Researcher: The target is a cyanobacterial ArsR-family transcriptional regulator: MAIANSVPPEVLEQVAEYFNILSNPMRLQILNLLGEGEKCVQELVEITQTSQANVSKHLKIMLQGGIINRRPEGTSAYYYIEDSLIFDLSHLVCNHLAEKMEKQALKFRNITLAQQKNK

The starting antibody Fv is: VH: QVQLVQSGAEVKKPGASVKVSCKASGYDFYNYAIHWVRQAPGQGLEWMGRINVGWNEAKYAPRLQDRVTMTRDTSTSTVYMELSSLRSEDTAVYYCARDGRAPRRALGYWGQGTTVTVSS VL: DVVMTQSPLSLPVTLGQPASISCKSSQSLLDKYGRNLLNWFQQRPGQSPRRLIYEASNRVSGVPDRFSGSGSGTDFTLKISRVEAEDVGVYYCMQNYEDPYTFGQGTRLEIK

Predicted starting complex, target first:
């Protein structure tokens, strides 16, 4: 018995767009920096060492996608992560990748130890 | 409004450990680091470290890094500071503090403090 | 570590008179964006610290305008234009320029 129905096409489009926003290294770098605290464009430009136009482009994409938001403060706007799912996804993905790297490292360690014995 | 409510006073013997809690409310728990600052009786303030709640990453003052651990529980919006191998000089009031919103930053909101007494 | 040095450590003041507290850092606290990452805190007797000033000169909302901060680089000053009875307590400067965050020794303000 099917406990759940298939996902409606419009929901699949929303899910696909969500992951599409995250499938960019520059946007992931910006999200990592924003997770450390609110930042303005100038701070992001300095840290990422790329153009203001490039940073602003990626901020716009994530803002329109509801991943981040901004708060005016004086003459600056400070960006922050609005969608806390970003933190949960990061934990899931990073934990999984860390486990894979540990297993790979153990394999290399065991190979190295066997090679040292046969010397 | 931002509130940080800490657990109650503790009395410990040398060599034991203490775990102080800091329950946060009134803001998005993921978006702000929580710092710990302590104050021995009649003394000044000492920064112990901070935990980035969102990334679950902590940084500790070098003097304490071998004995302090900071953790968080996102389901209860609570941060914990555990100090092990307690000594009499660890007797202090322990504060949790959250950063203010940018640009104000740095320890903008403080808990009420938790007294930890280490005595034989 | 950045060493923060306050003076005086004890400051008896007559009510209604000005008070001035100095804070010096062992290195510049001026960042690449022109911000001085220096804060002032007040700790009233029996209370948690409360931030008064951020980025050397900006008053936190709700802090009386008799408190002002100034300075840049390594030399900073907190001034109280007219000391009131509620101002009794210990004042700390703190740098958040680099880890570990460090505080001055504190200046105990008392009414004569």
């Amino acid at each position: 018995m099917a406990i759940a129905n298939s996902v409606p096409p419009e929901v699949l489009e929303q899910v696909a767009e969500y992951f599409n926003i995250l499938s960019n290294p520059m946007r992931l770098q910006i999200l990592n920096l924003l997770g450390e605290g609110e930042k303005c464009v100038q701070e992001l430009v300095e840290i990422t060492q790329t153009s203001q136009a490039n940073v602003s482009k990626h901020l716009k994409i994530m803002l329109q996608g509801g991943i981040i938001n901004r708060r005016p403060e004086g003459t600056s706007a400070y960006y922050y992560i609005e969608d806390s799912l970003i933190f949960d996804l990061s934990h899931l993905v990073c934990n999984h990748l860390a486990e894979k790297m540990e297993k790979q490292a153990l394999k290399f360690r065991n190979i190295t130890l066997a090679q040292q014995k046969n010397k | 409004q931002v509130q940080l409510v800490q657990s109650g006073a503790e009395v410990k013997k040398p060599g034991a450990s203490v775990k102080v809690s800091c329950k946060a409310s009134g803001y998005d728990f993921y978006n702000y680091a929580i710092h710990w600052v302590r104050q021995a009786p009649g003394q000044g303030l000492e920064w112990m470290g901070r935990i980035n709640v969102g990334w679950n990453e902590a940084k500790y003052a070098p003097r304490l890094q071998d004995r302090v651990t900071m953790t968080r529980d996102t389901s209860t919006s609570t941060v914990y500071m555990e100090l092990s191998s307690l000594r009499s000089e660890d007797t202090a009031v322990y504060y949790c503090a959250r950063d203010g919103r940018a640009p104000r930053r740095a320890l903008g909101y403080w808990g009420q403090g938790t007294t930890v007494t280490v005595s034989s | 570590d950045v060493v923060m040095t306050q003076s005086p450590l004890s400051l008896p003041v007559t009510l209604g008179q000005p008070a001035s507290i100095s804070c010096k850092s062992s290195q510049s606290l001026l960042d690449k964006y022109g911000r001085n990452l220096l804060n002032w805190f007040q700790q009233r007797p029996g209370q948690s610290p409360r931030r008064l000033i951020y980025e050397a000169s900006n008053r936190v909302s709700g802090v009386p305008d008799r408190f002002s901060g100034s300075g840049s680089g390594t030399d900073f000053t907190l001034k109280i234009s007219r000391v009131e009875a509620e101002d009794v307590g210990v004042y700390y400067c703190m740098q958040n320029y680099e880890d570990p965050y460090t505080f001055g020794q504190g200046t105990r303000l008392e009414i004569k």

How does it sit?

Modeller: All structures and binding effects here are computed, not measured. Numbering is sequential along each chain; H: and L: mark the heavy and light chains, and target residues have no prefix.

H:W55 lies against N32, G35, F87 and S90, and H:Y30 against S84 and F87. The third heavy-chain loop covers E38, R71, E73 and Y78, while L:R35 and L:K32 form salt bridges with E43 and E46.

Researcher: The first trial is H:N52→T/L:Y33→L. The asparagine hydrogen-bonds to G35's backbone, and the tyrosine rests on Q42, E43 and E46. What happens?

Modeller: The pair is predicted to be advantageous and becomes the running best. H:T52 only grazes G35 and E36, and L:L33 keeps Q42 and E43. The benefit may lie elsewhere, as H:R104 escapes repulsion from R71 and bonds to Y78.

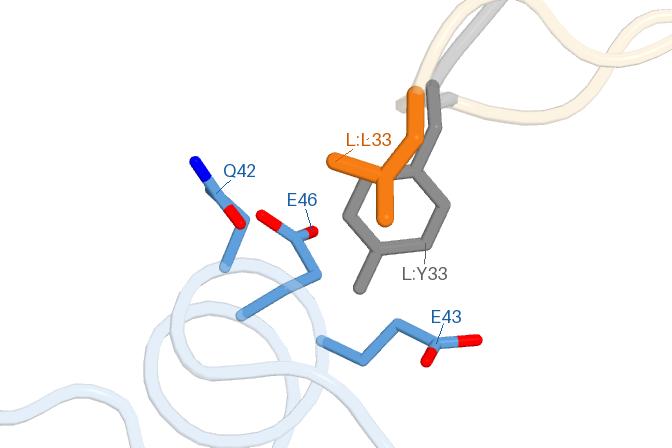
L:Y33→L beside Q42, E43 and E46, with the old side chain gray, the new orange and target residues blue. Only one of the repeated predictions is pictured each time, with dashes for its possible hydrogen bonds; the text follows the consensus of the predictions, so the two can differ.

Researcher: And H:N31→D/H:W55→F? The originals hydrogen-bond to the backbones of I81 and N32, respectively.

Modeller: It is far inferior by the score, with no reliable placement. Phenylalanine lacks the indole's hydrogen-bond donor and aspartate lacks the amide's, so either could be responsible.

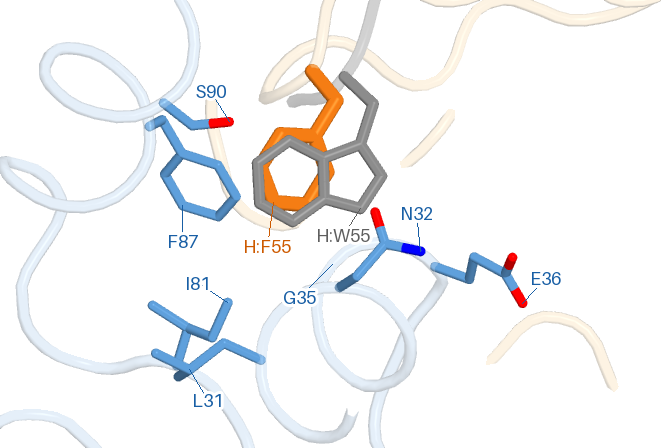
H:W55→F among N32, G35, F87 and S90.

Researcher: What about H:W55→D/H:R101→Y, replacing that tryptophan and an arginine lying against E38 and R71?

Modeller: This is predicted to be severely damaging, and the pose is uncertain. A carboxylate probably suits the surface around F87 poorly, though its effect is not isolated.

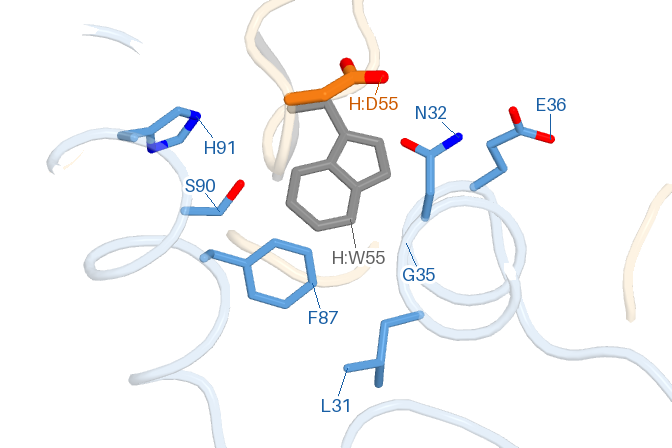
H:W55→D near N32, G35 and F87, overlaid on the earlier pose.

Researcher: In H:Y32→F/H:T52→Y, the tyrosine has no stable contact and the threonine skims G35 and E36. How does it fare?

Modeller: It is superior by the score, and both substitutions carry forward. H:Y52 lies against E36, H:F32 brushes E38, and H:R101 gains a salt bridge to E38. The backbone of H:A102 bonds to E38 and R71, suggesting a better-seated loop.

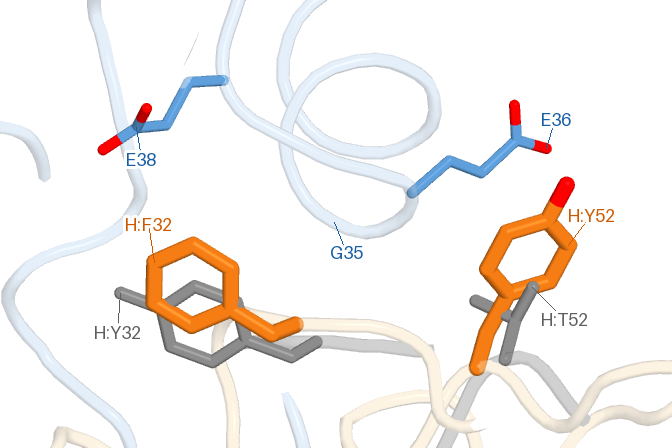
H:Y32→F/H:T52→Y beside G35, E36 and E38.

Researcher: What of H:P103→L/L:L33→Y? The proline sits on E73 and Y78, the leucine on E43.

Modeller: The variant is far inferior by the score and cannot be placed with confidence. Since the starting design accommodates L:Y33, suspicion falls on losing the proline, whose ring may hold the loop's shape.

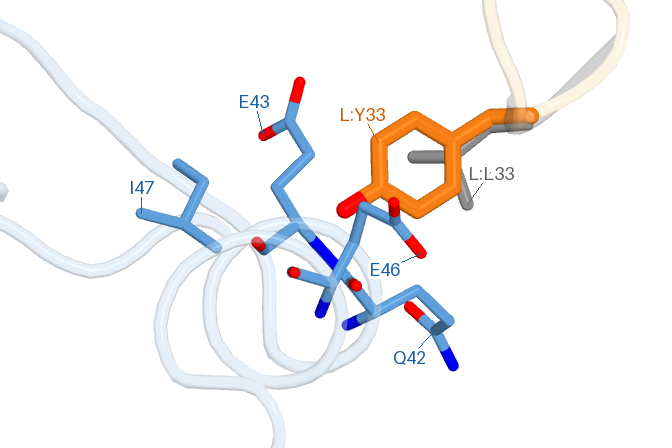
L:L33→Y near Q42, E43 and E46, overlaid on the earlier pose.

Researcher: Consider H:W55→Y/L:R35→H. The tryptophan now also reaches L31 and I81, and the arginine pairs with E43.

Modeller: That is predicted to be damaging. H:Y55 keeps most of the packing and bonds to L31's backbone, but L:H35 loses the salt bridge and H:A102 its backbone bonds. Those losses may outweigh what the tyrosine preserves.

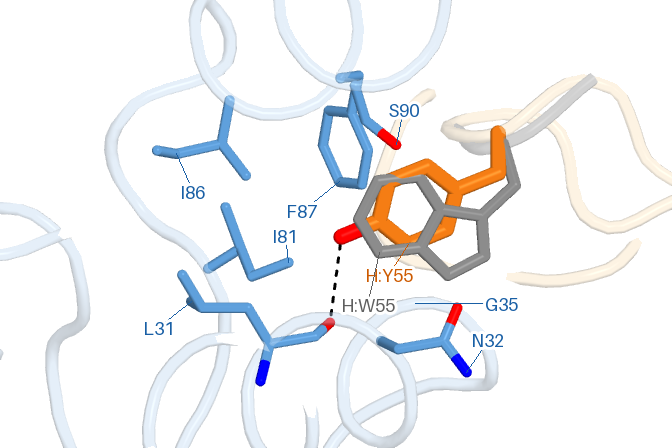
H:W55→Y among L31, N32, F87 and S90.

Researcher: And H:R104→E/L:N96→D? The arginine pairs with E73, while the asparagine has no lasting target contact.

Modeller: The pair is predicted to be tolerated, leaving the running best unchanged. Neither new residue engages the target steadily, so this salt bridge appears dispensable.

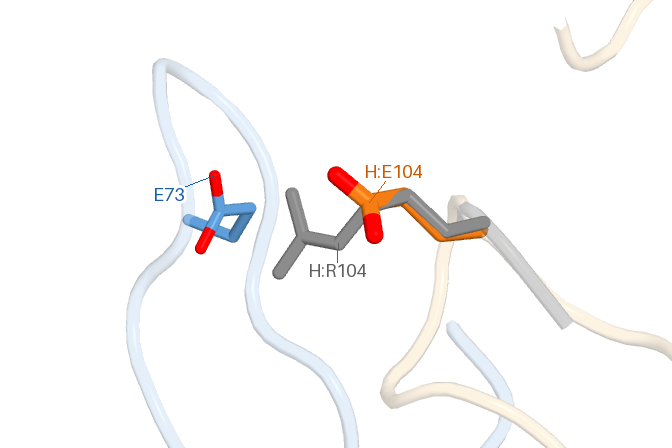
H:R104→E beside E73.

Researcher: H:W55→L/H:R105→K changes the tryptophan against F87 and an arginine paired with E43. What follows?

Modeller: It is inferior by the score, and the binder shifts. H:L55 retains only N32 and G35, H:K105 switches to E73, and H:A102 loses its backbone bonds. Leucine may be too small to span the site.

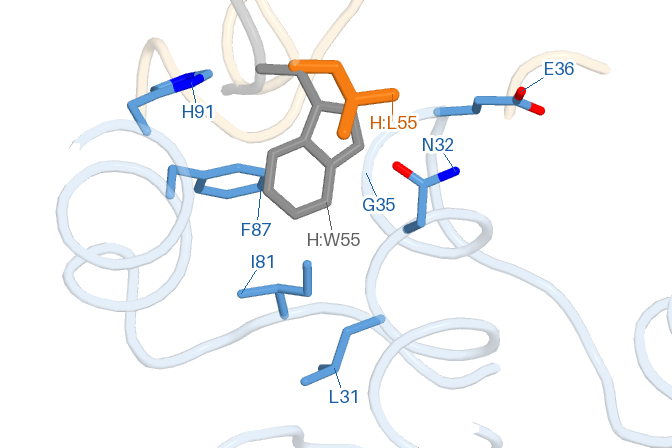
H:W55→L near N32, G35, I81 and F87.

Researcher: How about H:N31→W/H:R104→Y, whose originals contact I81's backbone and E73?

Modeller: It is predicted to be highly damaging, with no dependable pose. Because H:R104 can be replaced by glutamate, the bulky H:W31 is the likelier cause, although the tyrosine may contribute.

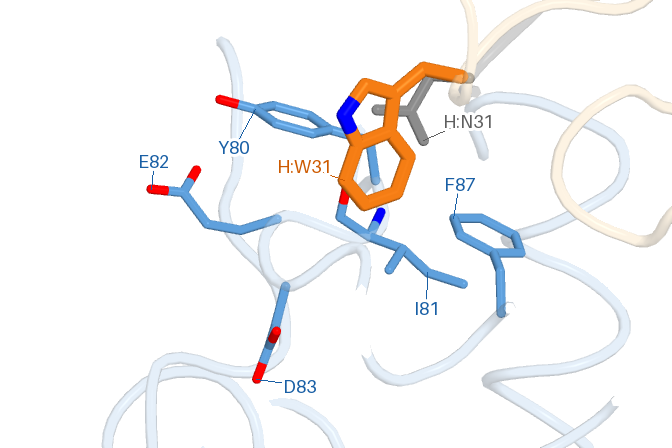
H:N31→W near Y80, I81 and F87, overlaid on the earlier pose.

Researcher: Take H:Y30→H/H:R101→G. The tyrosine covers S84 and F87; the arginine pairs with E38 and lies against R71.

Modeller: This trial is inferior by the score. H:H30 keeps only F87, and H:G101 hardly reaches R71. Removing a positive charge near R71 apparently fails to offset the lost packing and salt bridge.

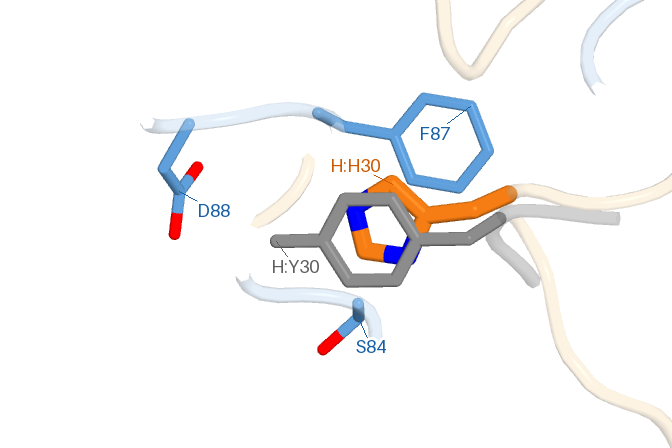
H:Y30→H beside S84, F87 and D88.

Researcher: And H:Y30→F/H:Y52→H, with one tyrosine on S84 and F87 and the other on E36?

Modeller: By the score, it is far inferior. Both new rings keep those partners, so local contacts do not explain the drop. Looser contact of H:A102 with R71 and Y78, and of H:P103 with E73, may contribute.

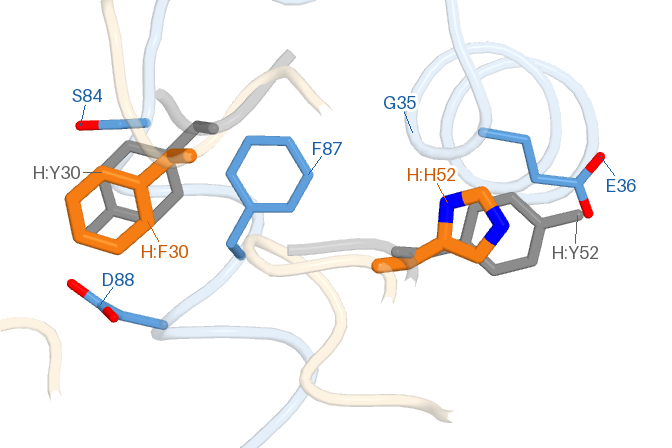
H:Y30→F/H:Y52→H near E36, S84 and F87.

Researcher: In H:N56→I/L:K32→T, the asparagine grazes the target's H91 and the lysine pairs with E46. What is the result?

Modeller: It is predicted to be strongly damaging. H:I56 remains peripheral, while L:T32 offers E46 a hydrogen bond in place of packing and a salt bridge. Losing the charge pair is a plausible cause, though not an isolated one.

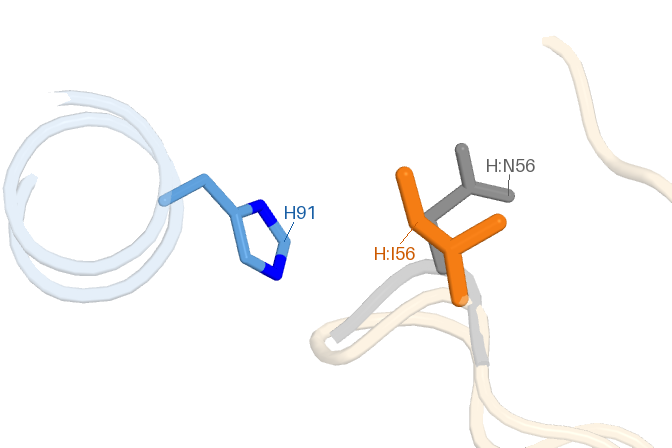
H:N56→I beside the target's H91.

Researcher: What about H:N56→D/H:R101→N, changing the same asparagine and the arginine paired with E38?

Modeller: That is far inferior by the score. H:D56 has no persistent contact, H:N101 merely brushes E38, and H:A102 loses its backbone bonds. The more negative binder probably suits this acidic surface less well.

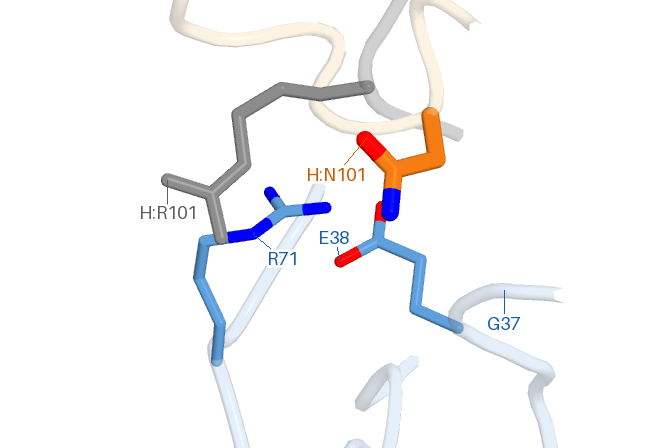
H:R101→N near G37, E38 and R71.

Researcher: H:Y30→P/H:F32→S replaces the ring on S84 and F87 and the ring skimming E38. How does it compare?

Modeller: It is predicted to be damaging. The binder moves, H:P30 touches only F87, and H:S32 makes no steady contact. H:A102 loses its bonds too, so the rings may help position the loops.

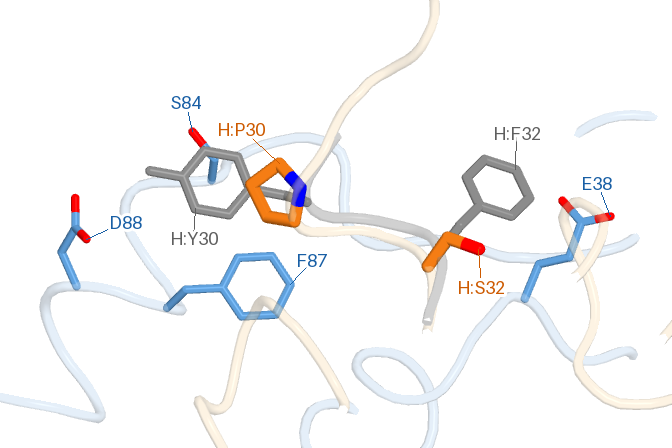
H:Y30→P/H:F32→S near E38, S84 and F87.

Researcher: And H:W55→K/H:R101→W? The tryptophan spans the N32 and F87 patch, and the arginine meets E38 and R71.

Modeller: The variant is inferior by the score. H:K55 pairs with E36 but packs against only N32 and G35; H:W101 covers E38 and R71 without a salt bridge. The new charge pair seems insufficient compensation.

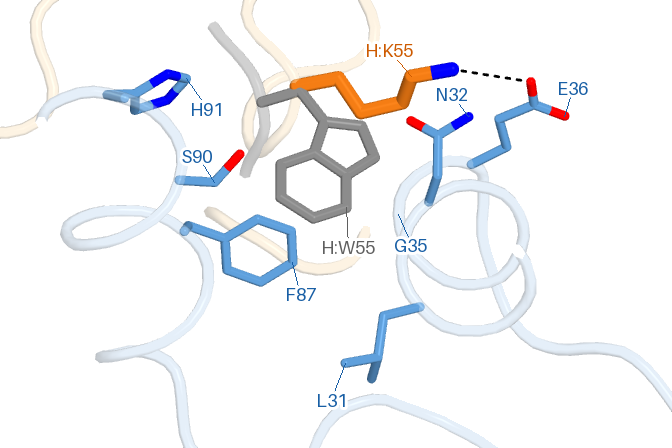
H:W55→K among N32, G35, E36 and F87.

Researcher: What does H:Y30→R/H:Y52→F do? These tyrosines still rest on S84 and F87, and on E36.

Modeller: It is predicted to be advantageous and becomes the running best. H:R30 retains F87, hydrogen-bonds to S84 and forms a salt bridge with D88, while H:F52 stays on E36. Arginine plausibly supplies both packing and complementary charge, but either substitution could contribute.

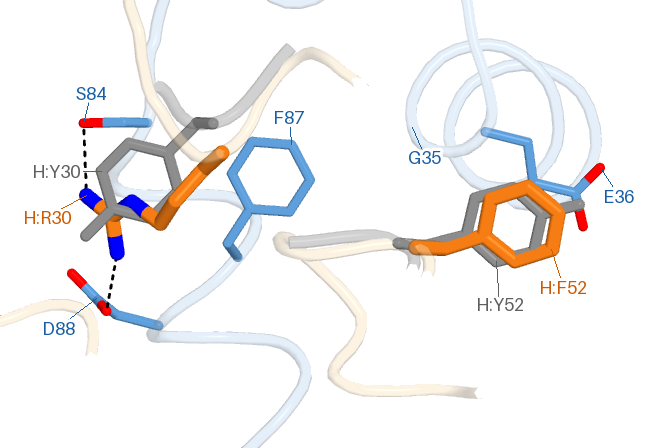
H:Y30→R/H:Y52→F near E36, S84, F87 and D88.

Researcher: Which design is best overall?

Modeller: The one carrying H:Y30→R/H:Y32→F/H:N52→F/L:Y33→L, which is far superior to the start by the score and has a confidently predicted interface: VH: QVQLVQSGAEVKKPGASVKVSCKASGYDFRNFAIHWVRQAPGQGLEWMGRIFVGWNEAKYAPRLQDRVTMTRDTSTSTVYMELSSLRSEDTAVYYCARDGRAPRRALGYWGQGTTVTVSS VL: DVVMTQSPLSLPVTLGQPASISCKSSQSLLDKLGRNLLNWFQQRPGQSPRRLIYEASNRVSGVPDRFSGSGSGTDFTLKISRVEAEDVGVYYCMQNYEDPYTFGQGTRLEIK

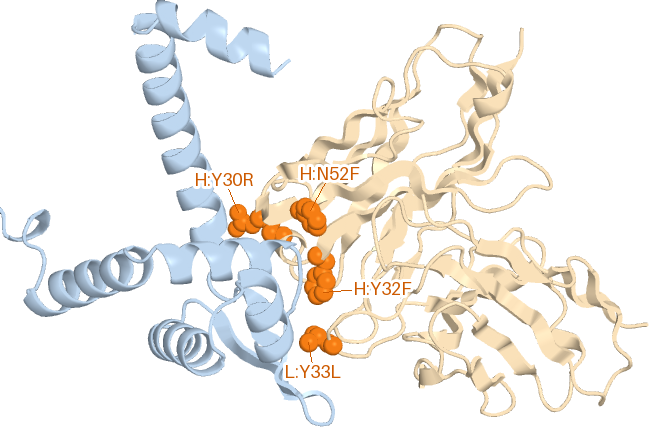
The final complex, with the target pale blue, the binder pale orange and side chains differing from the start as orange spheres.

Researcher: What does this target want from a binder?

Modeller: The substitutions come in pairs, so single-position preferences are inferences. The predictions favor tryptophan at H:55, for broad packing and a bond to N32's backbone, and phenylalanine or tyrosine at H:52 against E36. They favor positive side chains facing the acids: H:R30 at D88, H:R101 at E38, H:R105 and L:R35 at E43, and L:K32 at E46. They also favor keeping the small amide of H:N31 by I81, and H:A102 and H:P103 seated on the strands carrying R71, E73 and Y78. Leucine suffices at L:33, and H:R104 appears replaceable.

The changes to avoid, by these predictions, are shrinking H:W55, removing those well-placed charges, and loosening the backbone bonds of H:A102.